What makes a nanobody suit the LexA repressor DNA-binding domain

The target is a LexA repressor DNA-binding domain-containing protein from Bacillales; the sequence may be one domain of it.

Target sequence: MLTRRQREVLDAIITFTQENNYPPTVREIGSMIGSKSPSTVQDLLKKLKRKGFVTWEPKIPRTIRIIKRIERRVKHGTRGKEPDYRVC

Starting nanobody, numbered sequentially along the chain: EVQLVESGGGLVQAGGSLGLSCSASGLTIGTFYMGWYRQAPGKQREFVARISPLGKTNYADTVKGRFTISRDNAKNTVYLQMNSLKPEDTAVYYCSSRSYLLPDYWGQGTLVTVSS

This is the structural model for those sequences.
């Protein structure tokens, strides 16, 4: 359904917003996913928007928001065997 | 195929220093919480340090002030600088990765032995 790069963009938006309480710019997303090309990030965002995952206000920075519920990955057995200290 | 590969383990005298590295392949670590855990013989695996995608760090109380976690996203690598080492730091050290949407990954571990 989503490509790895599309999932990485969603991860970047979620992570940045959670840690800062405001959404990232295209440049900040690029930095997080290892892309030096703003057009590559913009194309990934357009595909995510077309699929109903995100939206934004054109030409206004920091307006990206997630509009579709995203299913969290289930951790492999660690909740019953090991403490999870990865997230505060 | 995703791999996390730890290196830098070995034998060190108490009071010494050692730097661990964790190199990732098959994933870009930039959106991942990267961490170090350790397991001493006969004990449960315990948290050592964690660094967020944006560089926020957390440490177990037992290592605060002695260990420093860092990341270099351009090199796809995470580091653990261990100073003022004690015999109780002896363990197999594991690198870990976690994100919101991608699977968790673990390395195979690197042994650190601290002699008195």
């Amino acid at each position: 359904m989503l490509t790895r790069r599309q999932r990485e963009v969603l991860d970047a938006i979620i992570t940045f917003t959670q840690e800062n309480n405001y959404p990232p710019t295209v440049r900040e997303i690029g930095s997080m996913i290892g892309s030096k090309s703003p057009s590559t990030v913009q194309d990934l965002l357009k595909k995510l928007k077309r699929k109903g995952f995100v939206t934004w206000e054109p030409k206004i920075p920091r307006t990206i928001r997630i509009i579709k519920r995203i299913e969290r990955r289930v951790k492999h057995g660690t909740r019953g065997k090991e403490p999870d200290y990865r997230v505060c | 195929e995703v791999q996390l590969v730890e290196s830098g383990g070995g034998l060190v005298q108490a009071g010494g220093s050692l730097g661990l590295s964790c190199s990732a392949s098959g994933l870009t670590i930039g959106t991942f919480y990267m961490g170090w855990y350790r397991q001493a013989p006969g004990k449960q695996r315990e948290f050592v340090a964690r660094i967020s995608p944006l560089g926020k760090t957390n440490y177990a109380d037992t290592v605060k002030g002695r260990f420093t976690i860092s990341r270099d996203n351009a090199k796809n690598t995470v580091y653990l600088q261990m100073n003022s080492l004690k015999p109780e730091d002896t363990a197999v050290y594991y690198c870990s990765s976690r994100s919101y949407l991608l699977p968790d990954y673990w390395g195979q571990g690197t042994l650190v032995t601290v002699s008195s």

Every structure and every verdict on binding here comes from computation, not from laboratory measurement.

Is a mutant of the starting design carrying threonine 31 to valine and tyrosine 100 to phenylalanine likely to be harmful to binding?

Prediction: No, likely strongly beneficial, and both mutations enter the working design. In CDR1, Thr31 lies against the target's Asp11, Ala12 and Met32; Val31 keeps Ala12 and Met32 and adds Glu8. In CDR3, Tyr100 touches the target's Ile14 and Thr15, while Phe100 meets Ile14, Gln18 and Arg72, with a backbone hydrogen bond to Asp11. Both mutations remove a hydroxyl, which probably suits the greasy parts of this surface, but the pose also shifts and the two effects cannot be separated.

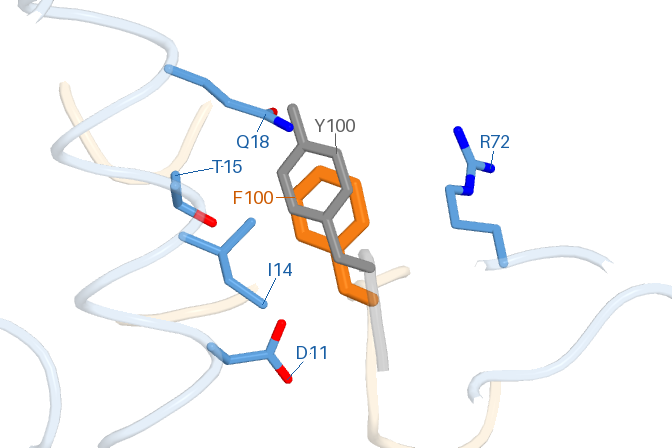
Tyrosine 100 to phenylalanine, with the old side chain in gray, the new one in orange and the target's Asp11, Ile14, Thr15, Gln18 and Arg72 in blue. Only one of the repeated predictions is pictured each time, with dashes for its possible hydrogen bonds; only those that persist from model to model count as bonds in the text.

Is the mutant with serine 52 to glycine and serine 99 to asparagine harmful or helpful to the complex with the target?

Prediction: Severely harmful, so the working design stays as it was. Before the change, Ser52 in CDR2 hydrogen-bonds to the target's Glu19, and Ser99 in CDR3 to its Asp11. The mutant has no reliable predicted pose, so its new contacts cannot be read. Glycine has no side chain to replace the Glu19 bond, which may contribute; the part played by the bulkier asparagine is unknown.

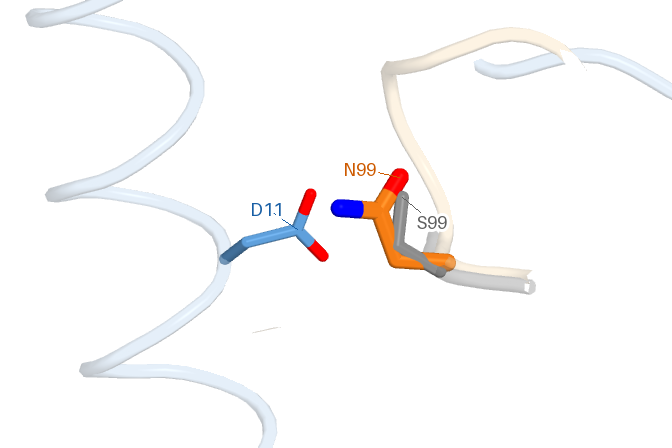
Serine 99 to asparagine, with the mutant laid onto the earlier design's pose, near the target's Asp11.

Does combining tyrosine 33 to alanine with leucine 54 to glycine damage binding to the target?

Prediction: It does; binding suffers, and neither mutation is kept. Tyr33 in CDR1 rests on the target's Thr15 and hydrogen-bonds to Glu19, whereas Ala33 has no steady contact. Leu54 in CDR2 covers Phe16, Glu19 and Met32; Gly54 offers only a backbone hydrogen bond to Glu19. Losing two sizeable side chains at once likely costs contact area, though the pair leaves their shares unresolved.

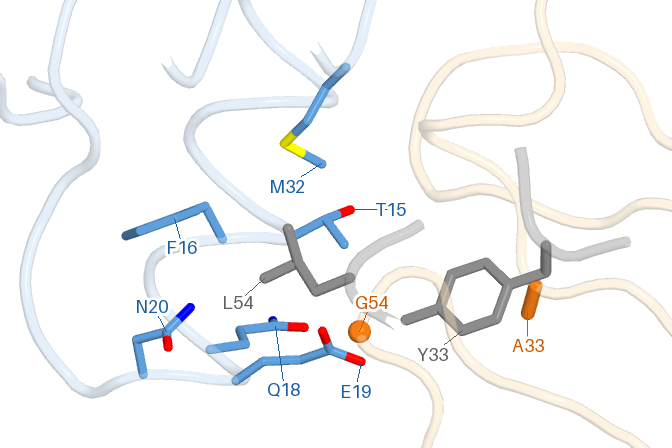
Leucine 54 to glycine and tyrosine 33 to alanine, with the target's Thr15, Phe16, Gln18, Glu19, Asn20 and Met32.

Would leucine 54 to isoleucine together with leucine 101 to isoleucine be considered an affinity-maturing change?

Prediction: No, it erodes affinity, and the working design is unchanged. Ile54 keeps Glu19 but loses the target's Phe16 and Met32. In CDR3, Ile101 holds Arg7, Leu10 and Asp11, exchanging Tyr85 for Ile14 and Ile70. Ser52 also loses its hydrogen bond to Glu19 as the pose moves. The branched side chain may fit less well at 54, but this pair alone cannot assign the loss.

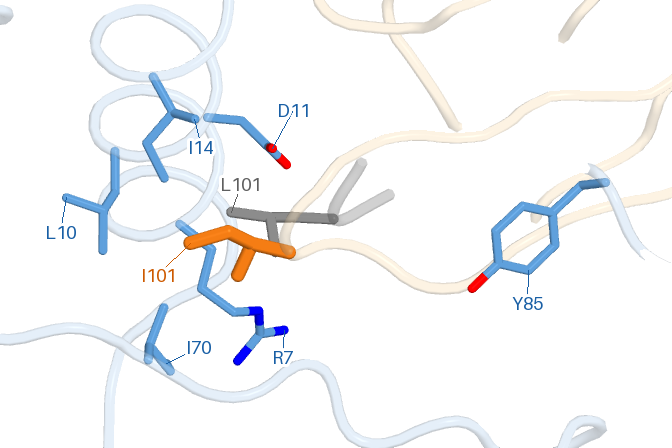
Leucine 101 to isoleucine, with the target's Arg7, Leu10, Asp11, Ile14, Ile70 and Tyr85.

Is binding to the target preserved, improved, or reduced following glycine 30 to threonine?

Prediction: Greatly reduced; Gly30 stays. This CDR1 glycine makes only marginal contact with the target's Met32. Thr30 seems to do more, touching Met32 and hydrogen-bonding to its backbone. Meanwhile, the binder's Val31 loses Ala12 but gains Ile33, and its Lys56 loses a hydrogen bond to the backbone of Glu19. Those losses may matter, but the contacts do not explain so large a drop.

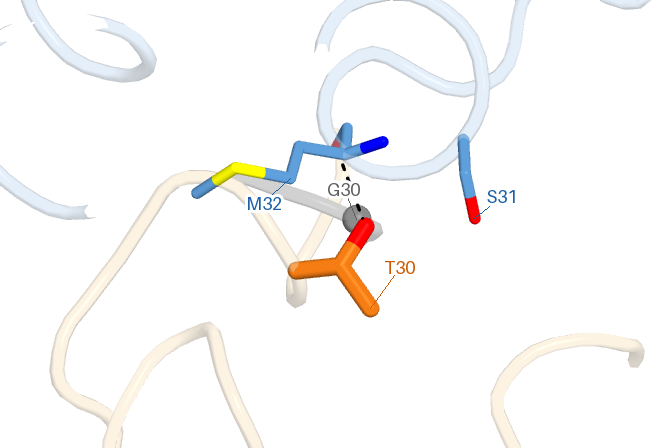
Glycine 30 to threonine, with the target's Ser31 and Met32.

Could leucine 54 to isoleucine, made by itself, weaken the interaction with the target?

Prediction: Yes, it likely weakens it, and Leu54 remains. Ile54 again keeps Glu19 while giving up the target's Phe16 and Met32, and Ser52 again loses its hydrogen bond to Glu19. Leu101 also leaves Arg7, although Thr28 gains Ile33. As a single mutation, this shows that isoleucine at 54 is enough to bring a predicted loss, plausibly because its shape covers the greasy residues less well.

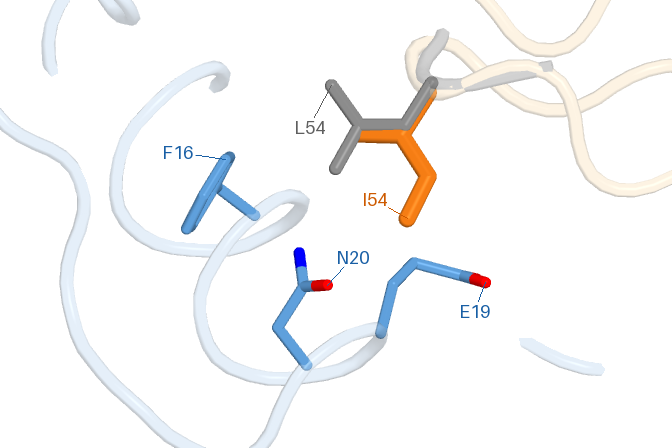
Leucine 54 to isoleucine, with the old binder laid onto the new pose, near the target's Phe16, Glu19 and Asn20.

Is the mutant with arginine 98 to methionine and phenylalanine 100 to arginine likely to be harmful to binding?

Prediction: Yes, likely very harmful; the working design keeps both original residues. In CDR3, Arg98 sits near the target's like-charged Arg72, while Phe100 lies against Ile14, Gln18 and Arg72. No trustworthy pose emerges for the mutant. Placing a positive charge at 100, close to Arg72, is a likely source of repulsion, but the effect of Met98 is not isolated.

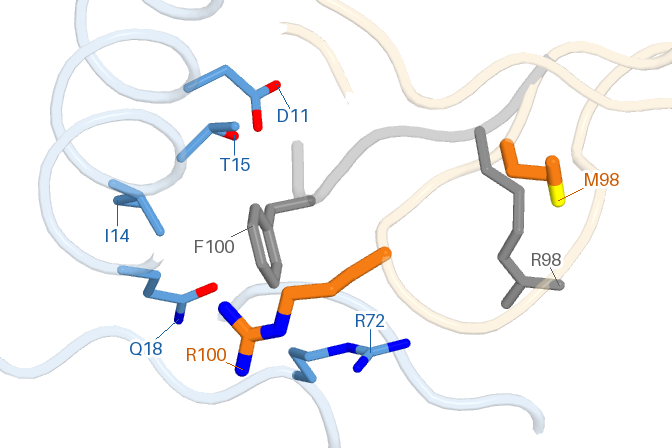
Phenylalanine 100 to arginine and arginine 98 to methionine, with the mutant laid onto the earlier design's pose, near the target's Asp11, Ile14, Thr15, Gln18 and Arg72.

Is leucine 54 to tyrosine harmful or helpful to the complex with the target?

Prediction: Strongly harmful, so leucine is retained. Tyr54 still reaches the target's Phe16, Glu19 and Met32, and elsewhere Thr28 gains Ile33 and Leu101 gains Ile14. The contact pattern therefore does not account for the result. Tyrosine's greater bulk may be poorly accommodated here, but that remains a guess.

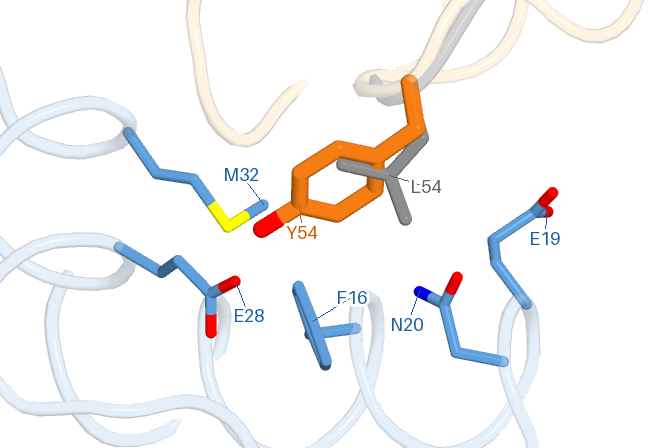
Leucine 54 to tyrosine, with the old binder laid onto the new pose, near the target's Phe16, Glu19, Asn20, Glu28 and Met32.

Does the mutant with valine 31 to alanine and serine 52 to threonine damage binding to the target?

Prediction: It does; binding suffers badly, and both mutations are dropped. Val31 had covered the target's Glu8, Ala12 and Met32, and Ser52 had hydrogen-bonded to Glu19. With no dependable pose, the replacements' contacts are unknown. Alanine offers less greasy surface than valine, a possible part of the loss, while threonine's contribution stays open.

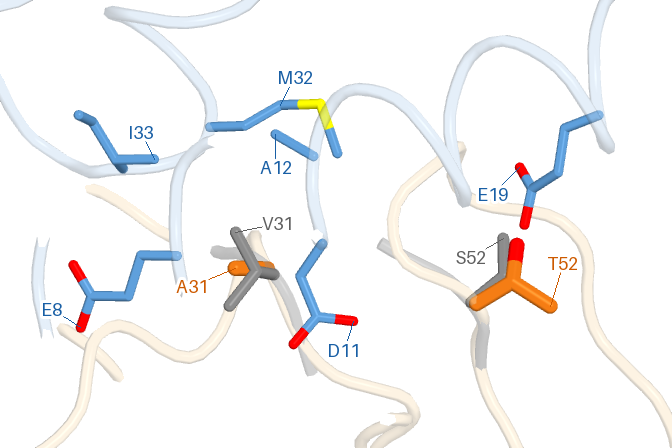
Valine 31 to alanine and serine 52 to threonine, with the mutant laid onto the earlier design's pose, near the target's Glu8, Asp11, Ala12, Glu19, Met32 and Ile33.

Would proline 53 to threonine with leucine 102 to tyrosine be considered an affinity-maturing change?

Prediction: No, it erodes affinity sharply, and the working design stands. Pro53 in CDR2 touches the target's Thr15, and Leu102 in CDR3 touches Arg7. The mutant's pose is too uncertain to show what replaces them. Both mutations add a hydroxyl to a greasy side chain, which may be unwelcome, but neither can be blamed individually.

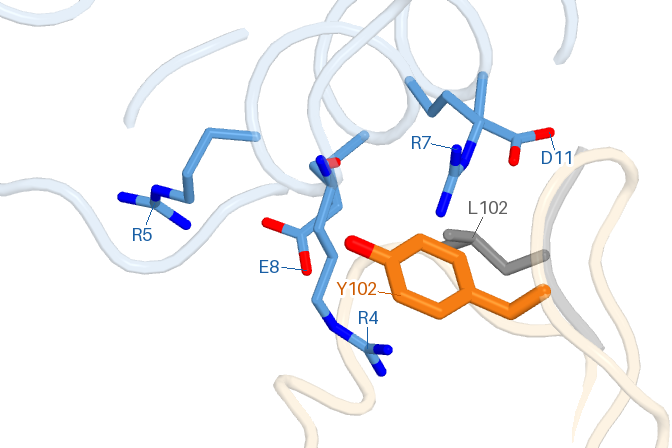
Leucine 102 to tyrosine, with the mutant laid onto the earlier design's pose, near the target's Arg4, Arg5, Arg7, Glu8 and Asp11.

Is binding to the target preserved, improved, or reduced following leucine 102 to phenylalanine?

Prediction: Improved; Phe102 joins the working design. Where Leu102 touches only the target's Arg7, Phe102 spreads over Arg4, Arg7 and Glu8. Thr28 also gains a hydrogen bond to Glu8 and contact with Ile33. The broad, flat aromatic ring probably covers the arginine side chains better than leucine does.

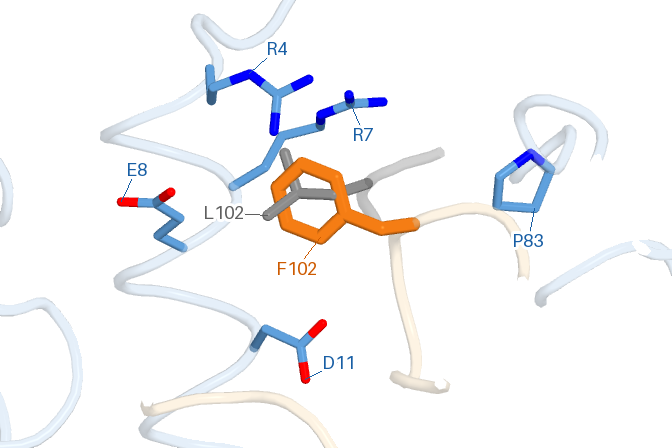
Leucine 102 to phenylalanine, with the target's Arg4, Arg7, Glu8, Asp11 and Pro83.

Could glycine 26 to aspartate combined with serine 99 to tyrosine weaken the interaction with the target?

Prediction: Yes, it likely weakens it greatly, and neither mutation is carried forward. Gly26 in CDR1 has no steady target contact, while Ser99 hydrogen-bonds to the target's Asp11 and, through its backbone, to Arg72. The mutant yields no confident placement. Tyrosine is far larger than serine and may not fit at 99, though Asp26 could also contribute.

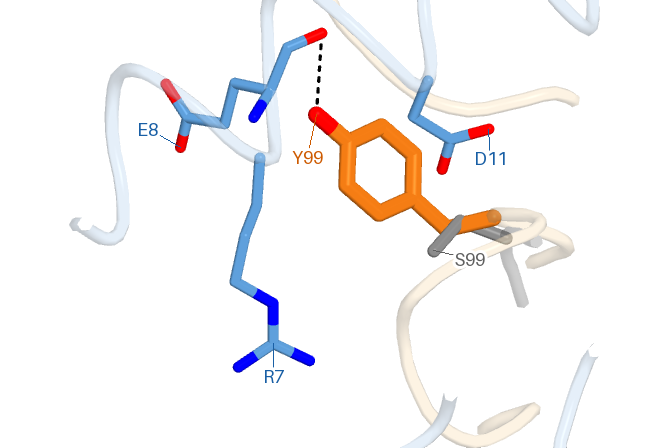
Serine 99 to tyrosine, with the target's Arg7, Glu8 and Asp11.

Is the mutant with leucine 101 to tyrosine and phenylalanine 102 to valine likely to be harmful to binding?

Prediction: Yes, likely very harmful; Leu101 and Phe102 stay. Tyr101 holds the target's Arg7, Leu10 and Asp11 and adds Ile14 and Ile70, yet Val102 keeps only Arg7, losing Arg4 and Glu8. Thr28 loses both Glu8 and Ile33 as the pose shifts. The smaller, non-aromatic side chain at 102 plausibly hurts, but the pair does not isolate it.

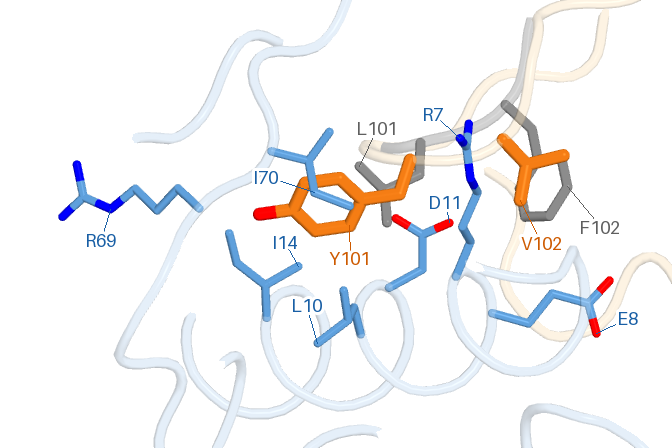
Leucine 101 to tyrosine and phenylalanine 102 to valine, with the target's Arg7, Glu8, Leu10, Asp11, Ile14, Arg69 and Ile70.

Is glycine 30 to aspartate harmful or helpful to the complex with the target?

Prediction: Harmful, and Gly30 is kept. Asp30 makes only glancing contact with the target's Ser31, Met32, Ile33 and Gly34. The pose shifts: Thr28 loses Glu8 and Ile33, and Val31 trades Ala12 for Ile33. A charged side chain probably gains little beside greasy Met32 and Ile33.

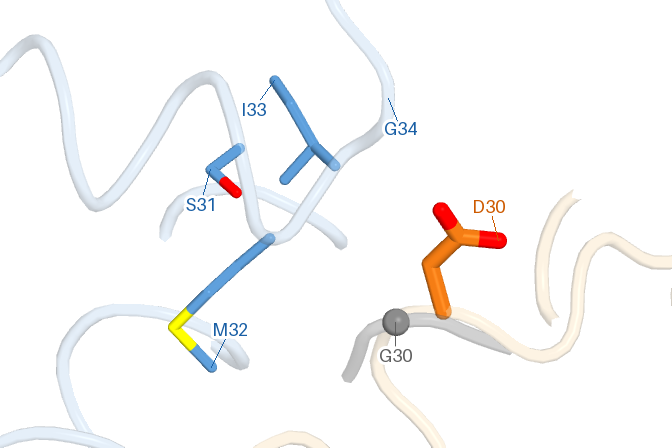
Glycine 30 to aspartate, with the target's Ser31, Met32, Ile33 and Gly34.

Does the mutant with glycine 26 to serine and leucine 101 to histidine damage binding to the target?

Prediction: It doesn't; binding improves, and both mutations are carried forward. Ser26 gains a backbone hydrogen bond to the target's Arg4. His101 still touches Arg7, Leu10 and Asp11, and its side chain adds hydrogen bonds to Asp11 and to the backbone of Ile70. Thr28 loses its contacts with Glu8 and Ile33. A polar side chain beside acidic Asp11 is a sensible source of gain, but the credit remains shared with Ser26.

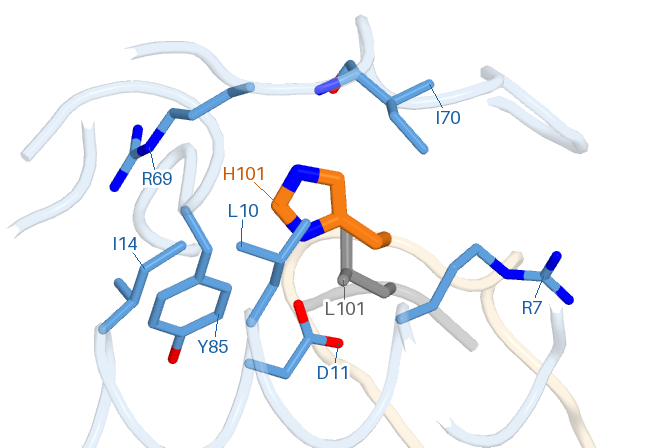
Leucine 101 to histidine, with the target's Arg7, Leu10, Asp11, Ile14, Arg69, Ile70 and Tyr85.

Would histidine 101 to serine be considered an affinity-maturing change?

Prediction: Yes, it matures affinity, and Ser101 replaces His101 in the working design. Serine keeps the side-chain hydrogen bond to the target's Asp11, the backbone bonds to Arg7 and Asp11, and contact with Ile70. It gives up the bond to Ile70's backbone and several packing contacts, so the contact list alone does not explain the gain. Perhaps a small polar group is all this spot needs.

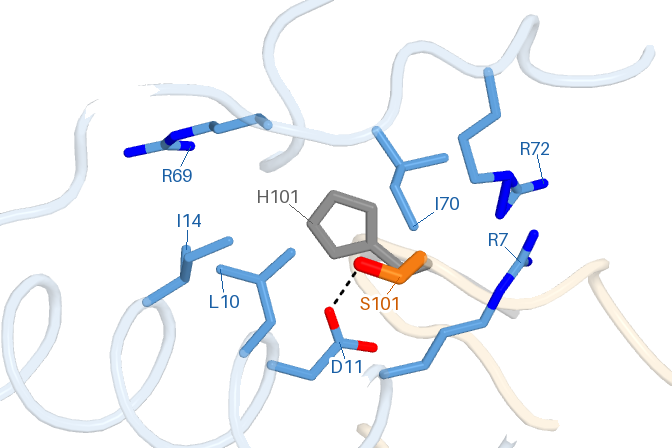
Histidine 101 to serine, with the target's Arg7, Leu10, Asp11, Ile14, Arg69, Ile70 and Arg72.

This last mutant is the overall best, predicted to bind far better than the start. It carries Ser26, Val31, Phe100, Ser101 and Phe102.

Final sequence: EVQLVESGGGLVQAGGSLGLSCSASSLTIGVFYMGWYRQAPGKQREFVARISPLGKTNYADTVKGRFTISRDNAKNTVYLQMNSLKPEDTAVYYCSSRSFSFPDYWGQGTLVTVSS

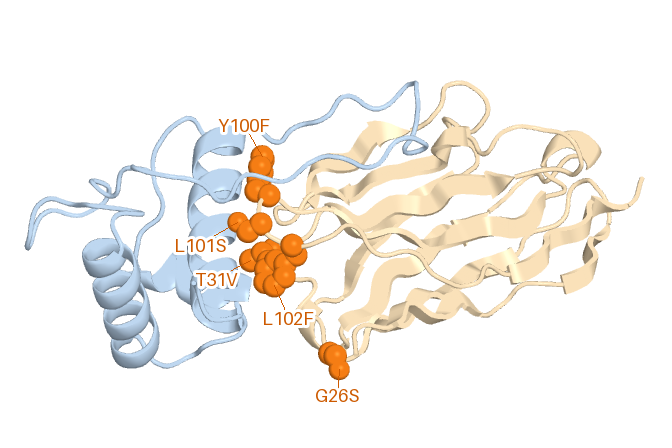
The whole final complex, with the target in pale blue, the binder in pale orange and the side chains that differ from the start as orange spheres.

What does this target want from a binder? The predictions favor greasy side chains of the right shape over its helices. Leucine suits position 54, over Phe16, Glu19 and Met32: isoleucine and tyrosine each lose when tried alone. Phenylalanine suits 102, against Arg4, Arg7 and Glu8, and is favored over leucine in a direct comparison. Valine at 31 and phenylalanine at 100 arrive together, so their separate worth is unsettled.

Small polar side chains are favored near the acidic residues. Ser101 pairs with Asp11 and is preferred to histidine. Ser52 and Ser99 hydrogen-bond to Glu19 and Asp11; every replacement tried there fares far worse, though always alongside another mutation. Tyr33 also reaches Glu19, and its removal was tested only with the loss of Leu54. Ser26 came in with His101, so its own value is uncertain.

Charge should be matched. In the final model, the binder's Arg50 and Arg98 form salt bridges with the target's Glu82, and its Asp104 with Arg72; no single mutation tests these. The predictions advise against side chains at Gly30, where threonine and aspartate both lose, and urge caution about adding positive charge at 100, near Arg72. A longer contact list is no guarantee: Thr30 gains contacts and loses, while Ser101 sheds contacts and wins.